Antibody variants against a gene transfer agent protein

The antibody covers a surface of the gene transfer agent protein made mostly of helices and loops, where hydrophobic side chains lie beside a histidine and an arginine.

Target sequence: MANPYAGEVALTVDGQTYAMKLTLGVLAELEHELEAGSLVAVVERFEAGQYRTRDVLLLLKAGLRGGGWTGQIGDLAQADIEGGPIHAARAAATLLARAFALPETASGP

Starting antibody Fv: VH: QVQLVQSGAEVKKPGASVKVSCKASGYTFDNLLINWMRQAPGQGLEWMGWISPWFDSATYADKFQGRVTFTLDTSISTAYMELSRLRSDDTAVYYCAREPIIPSENDPEKWGQGTLVTVSS VL: DVVMTQSPLSLPVTLGQPASISCRSSQSLLFSDGNTYLHWYLQKPGQSPQLLIYLASKRAWGVPDRFSGSGSGTDFTLKISRVEAEDVGVYYCMQSFHDRFTFGQGTKLEIK

The predicted pose of the binder on its target:
Amino acid sequence: MANPYAGEVALTVDGQTYAMKLTLGVLAELEHELEAGSLVAVVERFEAGQYRTRDVLLLLKAGLRGGGWTGQIGDLAQADIEGGPIHAARAAATLLARAFALPETASGP
Amino acid sequence: QVQLVQSGAEVKKPGASVKVSCKASGYTFDNLLINWMRQAPGQGLEWMGWISPWFDSATYADKFQGRVTFTLDTSISTAYMELSRLRSDDTAVYYCAREPIIPSENDPEKWGQGTLVTVSS
Amino acid sequence: DVVMTQSPLSLPVTLGQPASISCRSSQSLLFSDGNTYLHWYLQKPGQSPQLLIYLASKRAWGVPDRFSGSGSGTDFTLKISRVEAEDVGVYYCMQSFHDRFTFGQGTKLEIK
């Protein structure tokens, strides 16, 4: 079960549910893979509502890896994500918000 | 404050196409879904689909697949819905609506005023 | 697609009396973020639909507190504690849980 106070977000991929989180290791990997070269740019695009399908996939890959998933981004692009792209986007948004939570923007403890 | 302003009423003949515009003012199409709905006279609301720059994609209801196309021009904050091969039962008021992915008090959903499209021979 | 079923479809009410509208979805609308993606709209005569309740129970900005939403899973209720003349119109529930959004059939509220 995902613990939101630990920054976790649940996502069901190919029938299996993962408790995603952005660990330090996956954050470093994510920053390297992002075209802008920094998580600050991703946060700014997210807050402006301008991140793209690639941003969503990279965030979900990082979060899934933090939750013990061992696949590759190509596997995720072909995966059956429960709820489709709307769920994927909501999960990615929640994951980022919980990883970098500001007290006034997060649902409380 | 966010307003969605739609293009004016149109009268079309069967077989023609119509393109309805939906312009956001006071806000940009930067993170959200633009939903399209219609309502035939005396009938309920019918979802036609959505387009999002966030997903760089559109999803269409099965009933309209192959006849409707959504496009965006983000430089002028305007969404478009084009419906082709019009029939008399396409007579309806067409609405656009801006919907956040996660609704909140600070980012409320907004609807356009509606565009009447009349299809008559 | 998620089927949304409203009842009743026609609701005559005496001014000042309570009203209750039911909406049932063919699958759960609860997402893992803790939100239930069920919304209520009012379309007053001659107007565009306006949001009343979002995420099952939250009142949209400017909506009077006589309106309340409740429910979870697949069964949802919109209540009006005391119906006023301005409440006349057609009420719709709508789900945004799935990629393919769907509306209920509508409930026409009238003053008898």
């Amino acid at each position: 079960m995902a613990n939101p106070y630990a920054g976790e977000v649940a996502l069901t991929v190919d029938g299996q549910t993962y408790a995603m989180k952005l660990t330090l290791g996956v954050l470093a990997e994510l920053e390297h893979e992002l075209e802008a070269g920094s998580l600050v740019a991703v946060v700014e695009r997210f807050e402006a509502g301008q991140y793209r399908t690639r941003d969503v996939l990279l965030l979900l890959k990082a979060g899934l890896r933090g939750g013990g998933w061992t696949g590759q981004i190509g596997d995720l692009a072909q995966a059956d994500i429960e709820g489709g792209p709307i769920h994927a986007a909501r999960a990615a948004a929640t994951l980022l918000a919980r990883a970098f939570a500001l007290p006034e923007t997060a649902s409380g403890p | 404050q966010v307003q969605l302003v739609q293009s004016g009423a149109e009268v079309k003949k069967p077989g023609a196409s119509v393109k309805v515009s939906c312009k956001a003012s006071g806000y940009t199409f930067d993170n959200l879904l633009i939903n399209w709905m219609r309502q035939a006279p005396g009938q309920g609301l019918e979802w036609m689909g959505w387009i999002s720059p966030w997903f760089d994609s559109a999803t269409y209801a099965d009933k309209f697949q192959g006849r409707v196309t959504f496009t965006l021009d983000t430089s002028i904050s305007t969404a478009y819905m084009e419906l082709s091969r019009l029939r008399s039962d396409d007579t309806a008021v067409y609405y656009c609506a801006r919907e956040p992915i996660i609704p909140s008090e600070n980012d409320p959903e907004k609807w356009g005023q509606g565009t009447l499209v009349t299809v008559s021979s | 697609d998620v089927v949304m079923t409203q009842s009743p479809l026609s609701l005559p009410v005496t001014l000042g009396q309570p009203a209750s509208i039911s909406c049932r979805s063919s699958q759960s609308l609860l997402f893992s973020d803790g939100n239930t993606y069920l919304h209520w709209y009012l379309q007053k005569p001659g107007q565009s639909p306006q949001l009343l309740i979002y995420l099952a129970s939250k009142r949209a900005w400017g909506v009077p507190d006589r309106f309340s939403g409740s429910g979870s899973g697949t069964d949802f209720t919109l209540k009006i504690s005391r119906v006023e003349a301005e409440d006349v119109g057609v009420y719709y529930c709508m789900q945004s849980f799935h990629d393919r959004f769907t509306f209920g059939q509508g409930t026409k509220l009238e003053i008898k």

All structures and all gains or losses in binding described here come from computation, and none has been checked by experiment. Binder residues are marked HC (heavy chain) or LC (light chain), and unmarked residues belong to the target. Numbering runs sequentially along each chain.

Trial 1. The swap is W to F at position 54 of HC, in CDR-H2, where tryptophan rests against target Y51 and A89. This would impair predicted recognition: true?
Result: Not true; recognition is predicted to improve, and the variant becomes the running best. The pose shifts, and phenylalanine meets Y51, R52, T53 and V56, its backbone hydrogen bonding to T53. HC I102 gains F46 and Y51, though it and HC I101 let go of R90. A compact, nonpolar ring probably fits this patch better.

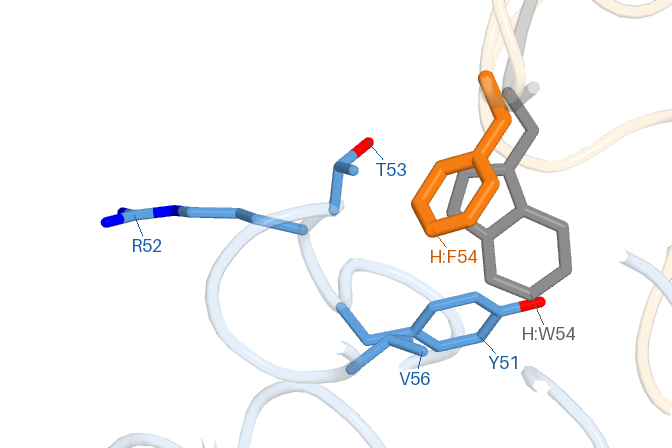
HC W to F at position 54, old side chain gray and overlaid on the new pose, new one orange, with target Y51, R52, T53 and V56 blue. In every panel, a dashed line is a polar contact in that particular model; the text counts only contacts that most of the models share.

Trial 2. HC I102, in CDR-H3, nestles among target F46, Y51, A89 and A93. Can I to A at position 102 be regarded as beneficial for modelled engagement?
Result: No, it is predicted to be highly detrimental and is dropped. The variant cannot be placed reliably on the target, so its contacts are unknown. Alanine is probably too small to fill this hydrophobic site.

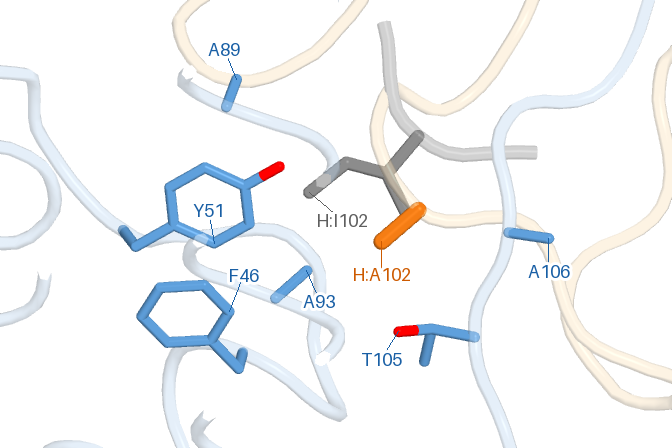
HC I to A at position 102, with target F46, Y51, A89 and A93.

Trial 3. LC F31, in CDR-L1, lies against target H87 and R90. Is the variant with F to V at position 31 predicted to bind worse than the running best?
Result: No, it is predicted to bind better and is carried forward. Valine only grazes H87, and LC F97 loses its hydrogen bond there. However, HC I101 and HC I102 regain R90, and LC H98 meets H87. In this setting, less bulk may let neighboring loops settle around R90.

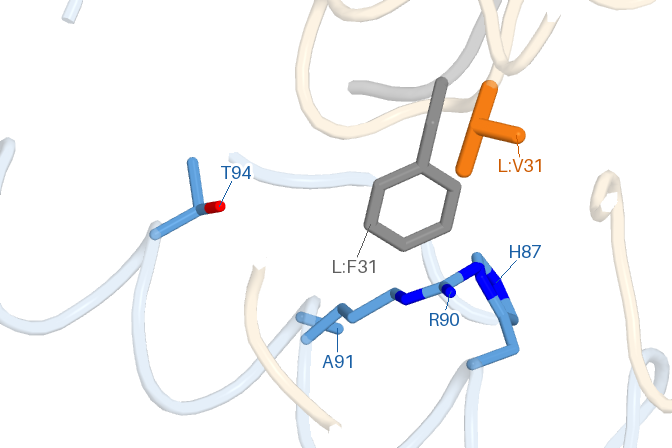
LC F to V at position 31, with target H87, R90, A91 and T94.

Trial 4. LC D99, in CDR-L3, touches target G84 and P85 and hydrogen bonds to the backbone of I86. What's the verdict on D to F at position 99?
Result: Unfavorable, with weaker predicted binding. Phenylalanine merely brushes G83 and I86, and LC H98 parts from H87. Aspartate probably suits the exposed backbone at the start of this helix, where a phenyl ring cannot replace its hydrogen bond.

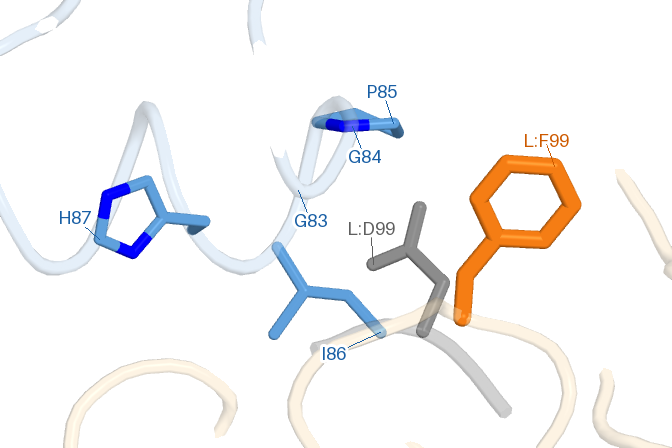
LC D to F at position 99, with target G83 through H87.

Trial 5. HC E99, in CDR-H3, has no lasting target contact in the running best. Is it true that E to M at position 99 would impair modelled recognition?
Result: True, recognition is predicted to suffer. Methionine makes no stable contact either. HC F54 gains contacts, while LC S32 loses A10 and LC D33 loses its bond to R98. The effect may be indirect, and the contacts do not clearly explain it.

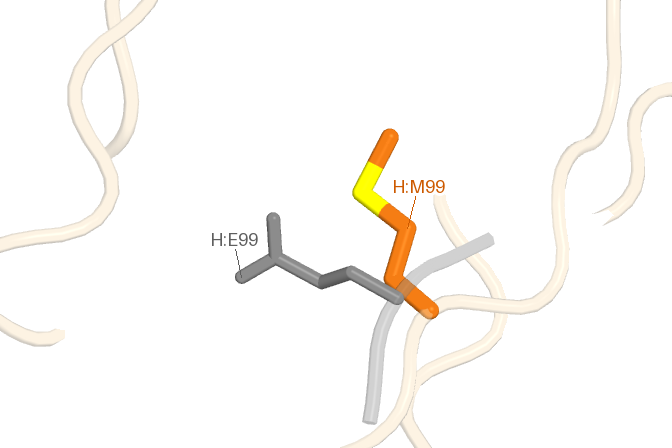
HC E to M at position 99, with no target residue near enough to draw.

Trial 6. LC S32, in CDR-L1, touches target A10 and hydrogen bonds to its backbone. Can S to G at position 32 be expected to benefit engagement?
Result: No, it is predicted to be inconsequential, and serine stays. Glycine only skims R98, which suggests that the bond to A10 contributes little in this pose.

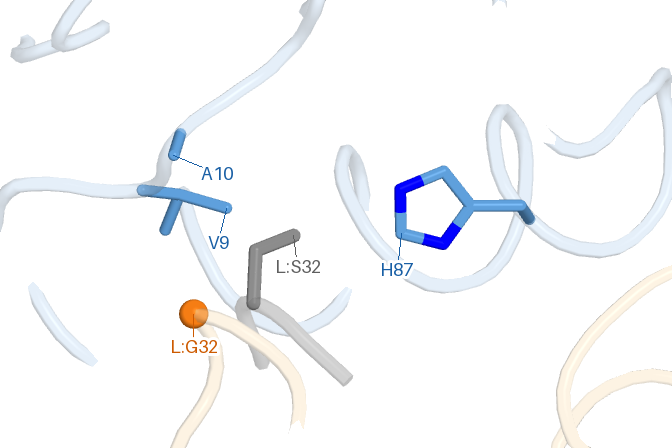
LC S to G at position 32, with target V9, A10 and H87.

Trial 7. HC I101, in CDR-H3, hydrogen bonds through its backbone to target R90. Does I to L at position 101 make a worse predicted binder than the running best?
Result: Yes, it is computed to be far worse. Leucine keeps that bond and reaches Y51, but the pose moves, separating LC H98 from H87 and breaking the bond from LC D99 to I86. Isoleucine's branching near the backbone may help hold the loop's shape.

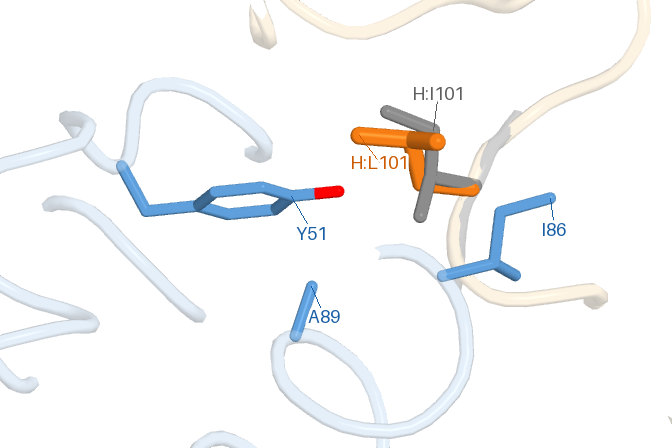
HC I to L at position 101, with target Y51, I86 and A89.

Trial 8. HC L32, in CDR-H1, makes no persistent contact with the target. What's the verdict on L to Y at position 32?
Result: Indifferent, with no real change in predicted binding, so leucine stays. Tyrosine finds no steady partner either, although HC F54 picks up V56 and a bond to T53. The position probably tolerates the swap because it lies outside the contact surface.

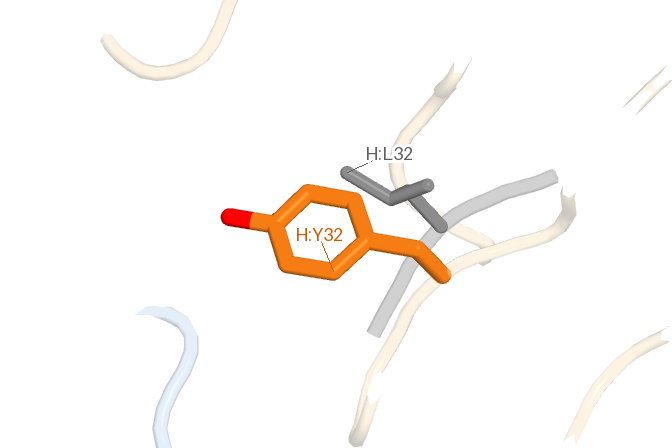
HC L to Y at position 32, with no target residue close enough to show.

Trial 9. Two swaps come together: I to D at position 102 of HC, and N to V at position 35 of LC, in CDR-L1. The isoleucine contacts target F46, Y51, R90 and A93, while the asparagine has no regular partner. The pair would impair predicted recognition: true?
Result: True, and the predicted loss is large. HC D102 only brushes T94, LC V35 stays unengaged, and the shifted pose costs HC N31 its bonds to G49 and Y51. A charge in a hydrophobic site is a plausible cause, but the swaps are not tested separately.

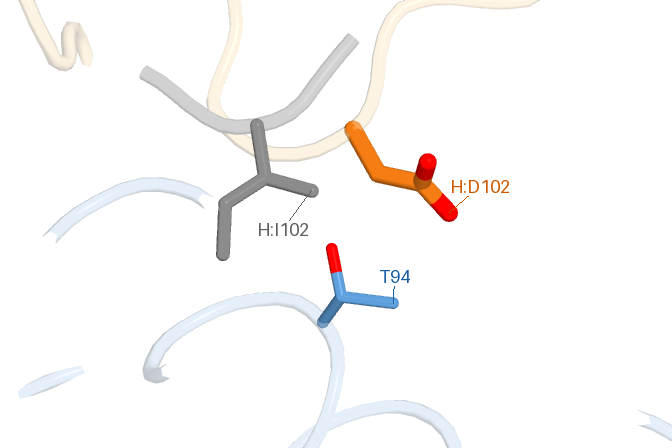
HC I to D at position 102, the old binder overlaid on the new pose, with target T94.

Trial 10. HC N31, in CDR-H1, hydrogen bonds to the backbone of target G49 and Y51 and leans on Y51. Can N to Q at position 31 be regarded as beneficial?
Result: No, it is very detrimental to predicted binding. Glutamine scarcely reaches Y51, the pose changes, and HC F54 loses R52 while LC S32 loses A10. The extra methylene probably carries the amide past its backbone partners.

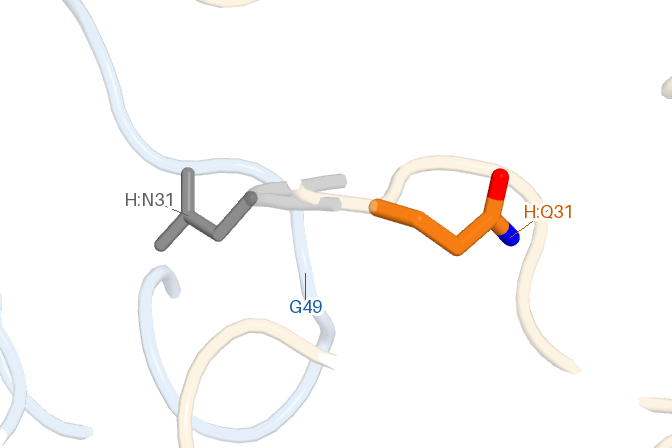
HC N to Q at position 31, the old binder overlaid on the new pose, with target G49.

Trial 11. LC takes two CDR-L1 swaps, V to F at position 31 and Y to Q at position 37. The valine grazes target H87, and the tyrosine lies against R90. Is this variant expected to bind worse than the running best?
Result: No, it is predicted to bind better, and both swaps are kept. In a shifted pose, the restored LC F31 meets E82, G83 and H87, while LC Q37 has no stable contact and LC S32 leaves A10. HC E99 forms a salt bridge with R90, and the backbone of HC I102 bonds to Y51. Removing the tyrosine may free R90 to pair with the glutamate, though this trial alone cannot divide the credit.

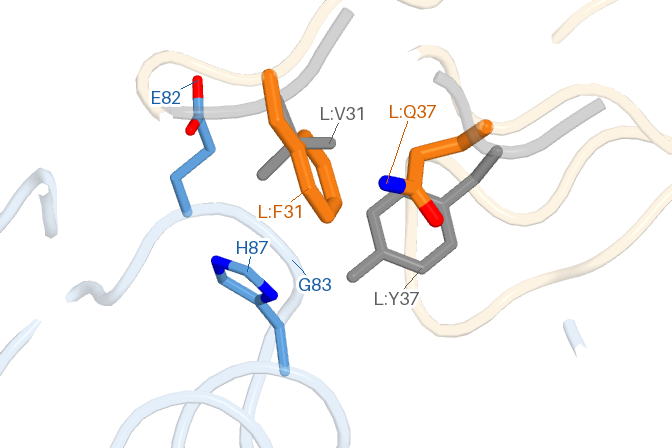
LC V to F at position 31 and Y to Q at position 37, the old binder overlaid on the new pose, with target E82, G83 and H87.

Trial 12. HC L33, in CDR-H1, and HC W50, in CDR-H2, both press on target I86. What's the verdict on L to I at position 33 together with W to F at position 50?
Result: Unfavorable, as modelled binding weakens. Both new residues still touch I86, but LC S32 loses its backbone bond to E82. The fit around I86 may be less snug, and neither swap can be blamed alone.

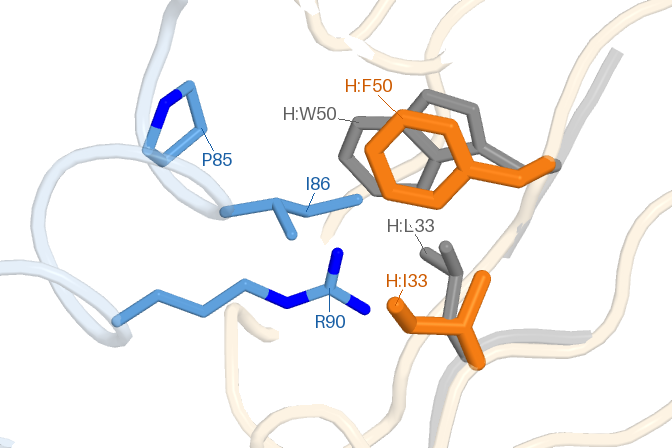
HC L to I at position 33 and W to F at position 50, with target P85, I86 and R90.

Trial 13. HC F55, in CDR-H2, covers target P85 and I86, while HC E109, in CDR-H3, just reaches target P109. Is it true that F to V at position 55 with E to Y at position 109 would impair modelled recognition?
Result: True, predicted recognition falls sharply. HC V55 retains only P85, and HC Y109 has no lasting contact. The pose shifts, pulling HC P103 from T105 and S107, and LC H39 from P109. Lost coverage of I86 may matter, but either swap could contribute.

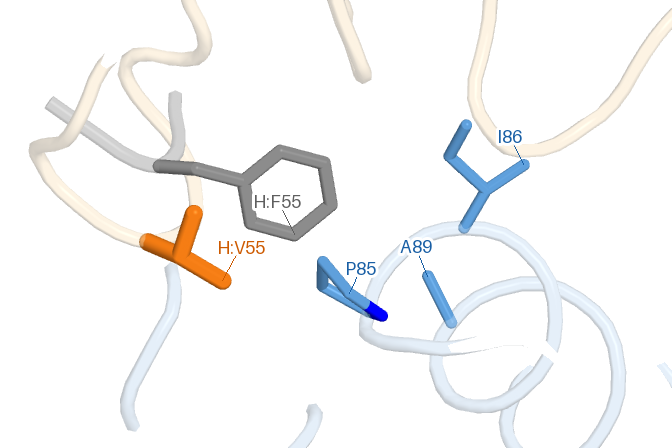
HC F to V at position 55, with target P85, I86 and A89.

Trial 14. LC S32 now hydrogen bonds to target T12 and E82, and the framework residue LC Y54 lies along A106, S107 and G108. Can S to R at position 32 with Y to W at position 54 be considered beneficial?
Result: No, the pair is detrimental to predicted engagement. Arginine makes only glancing contacts, and tryptophan trades S107 for P109. Despite gains elsewhere, HC P103 and LC H39 lose contacts with the target's tail. Either the missing serine bonds or the disturbed tail could be responsible.

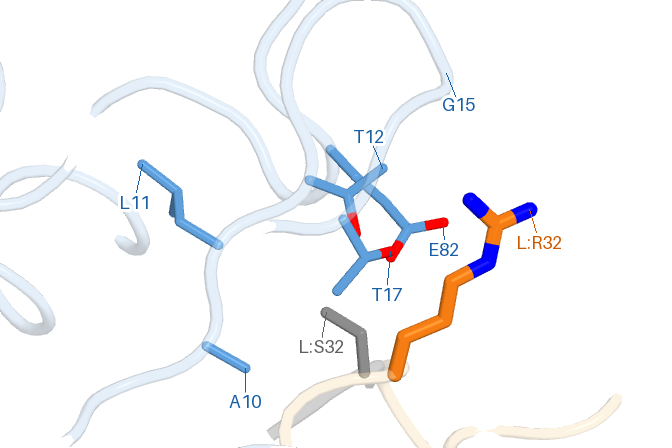
LC S to R at position 32, with target A10, T12, T17 and E82.

Trial 15. HC F54 sits against target Y51, R52, T53 and V56, with a backbone bond to T53. Is F to Y at position 54 worse for predicted binding than the running best?
Result: Yes, it is computed to be worse. Tyrosine hydrogen bonds to the backbone of R52 and T53 but loses V56. Those bonds may not repay the lost packing and the cost of stripping water from a hydroxyl.

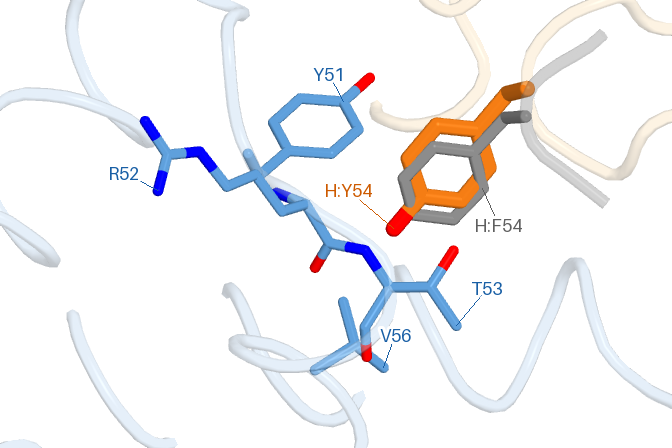
HC F to Y at position 54, with target Y51, R52, T53 and V56.

Trial 16. LC D33, in CDR-L1, lightly touches target A10 and H87. What's the verdict on D to L at position 33?
Result: Unfavorable, with weaker binding expected. Leucine only skims R98, while LC F31 loses E82, LC S32 its bond to T12, and HC P103 its bond to T105. Aspartate may support the loop shape that positions its neighbors.

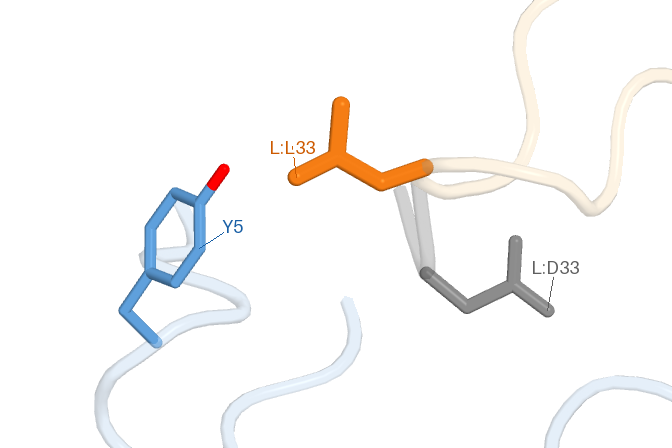
LC D to L at position 33, the old binder overlaid on the new pose, with target Y5.

The best design overall comes from trial 11 and is predicted to bind far better than the start. It carries W to F at position 54 of HC and Y to Q at position 37 of LC, with LC position 31 back at phenylalanine.

Final sequence: VH: QVQLVQSGAEVKKPGASVKVSCKASGYTFDNLLINWMRQAPGQGLEWMGWISPFFDSATYADKFQGRVTFTLDTSISTAYMELSRLRSDDTAVYYCAREPIIPSENDPEKWGQGTLVTVSS VL: DVVMTQSPLSLPVTLGQPASISCRSSQSLLFSDGNTQLHWYLQKPGQSPQLLIYLASKRAWGVPDRFSGSGSGTDFTLKISRVEAEDVGVYYCMQSFHDRFTFGQGTKLEIK

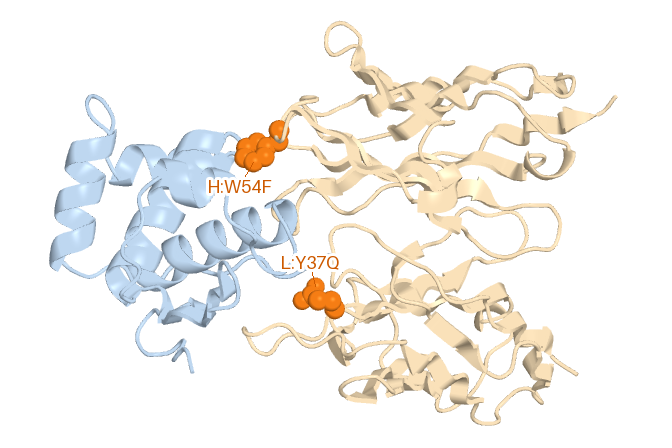
The final complex, target pale blue and binder pale orange, with side chains that differ from the start as orange spheres.

The predictions favor closely fitted hydrophobic side chains on two target patches. Around Y51, they prefer phenylalanine at HC 54 and isoleucine at HC 102, with the short amide of HC N31 bonding to the target backbone. Around I86, they favor keeping HC L33, HC W50 and HC F55, with LC D99 nearby.

Polar contacts complete the modelled interface. Target R90 pairs with HC E99 and the backbone of HC I101 when LC Q37 accompanies LC F31. LC S32 bonds to T12 and E82, while HC P103, LC H39, LC L51 and LC Y54 hold the target's tail.

The predictions argue against shrinking HC I102, and probably against charging it, and against hydrophobic replacements for HC E99, LC D33 or LC D99. Even conservative swaps deserve caution, since glutamine at HC 31, tyrosine at HC 54 and leucine at HC 101 all weaken predicted binding.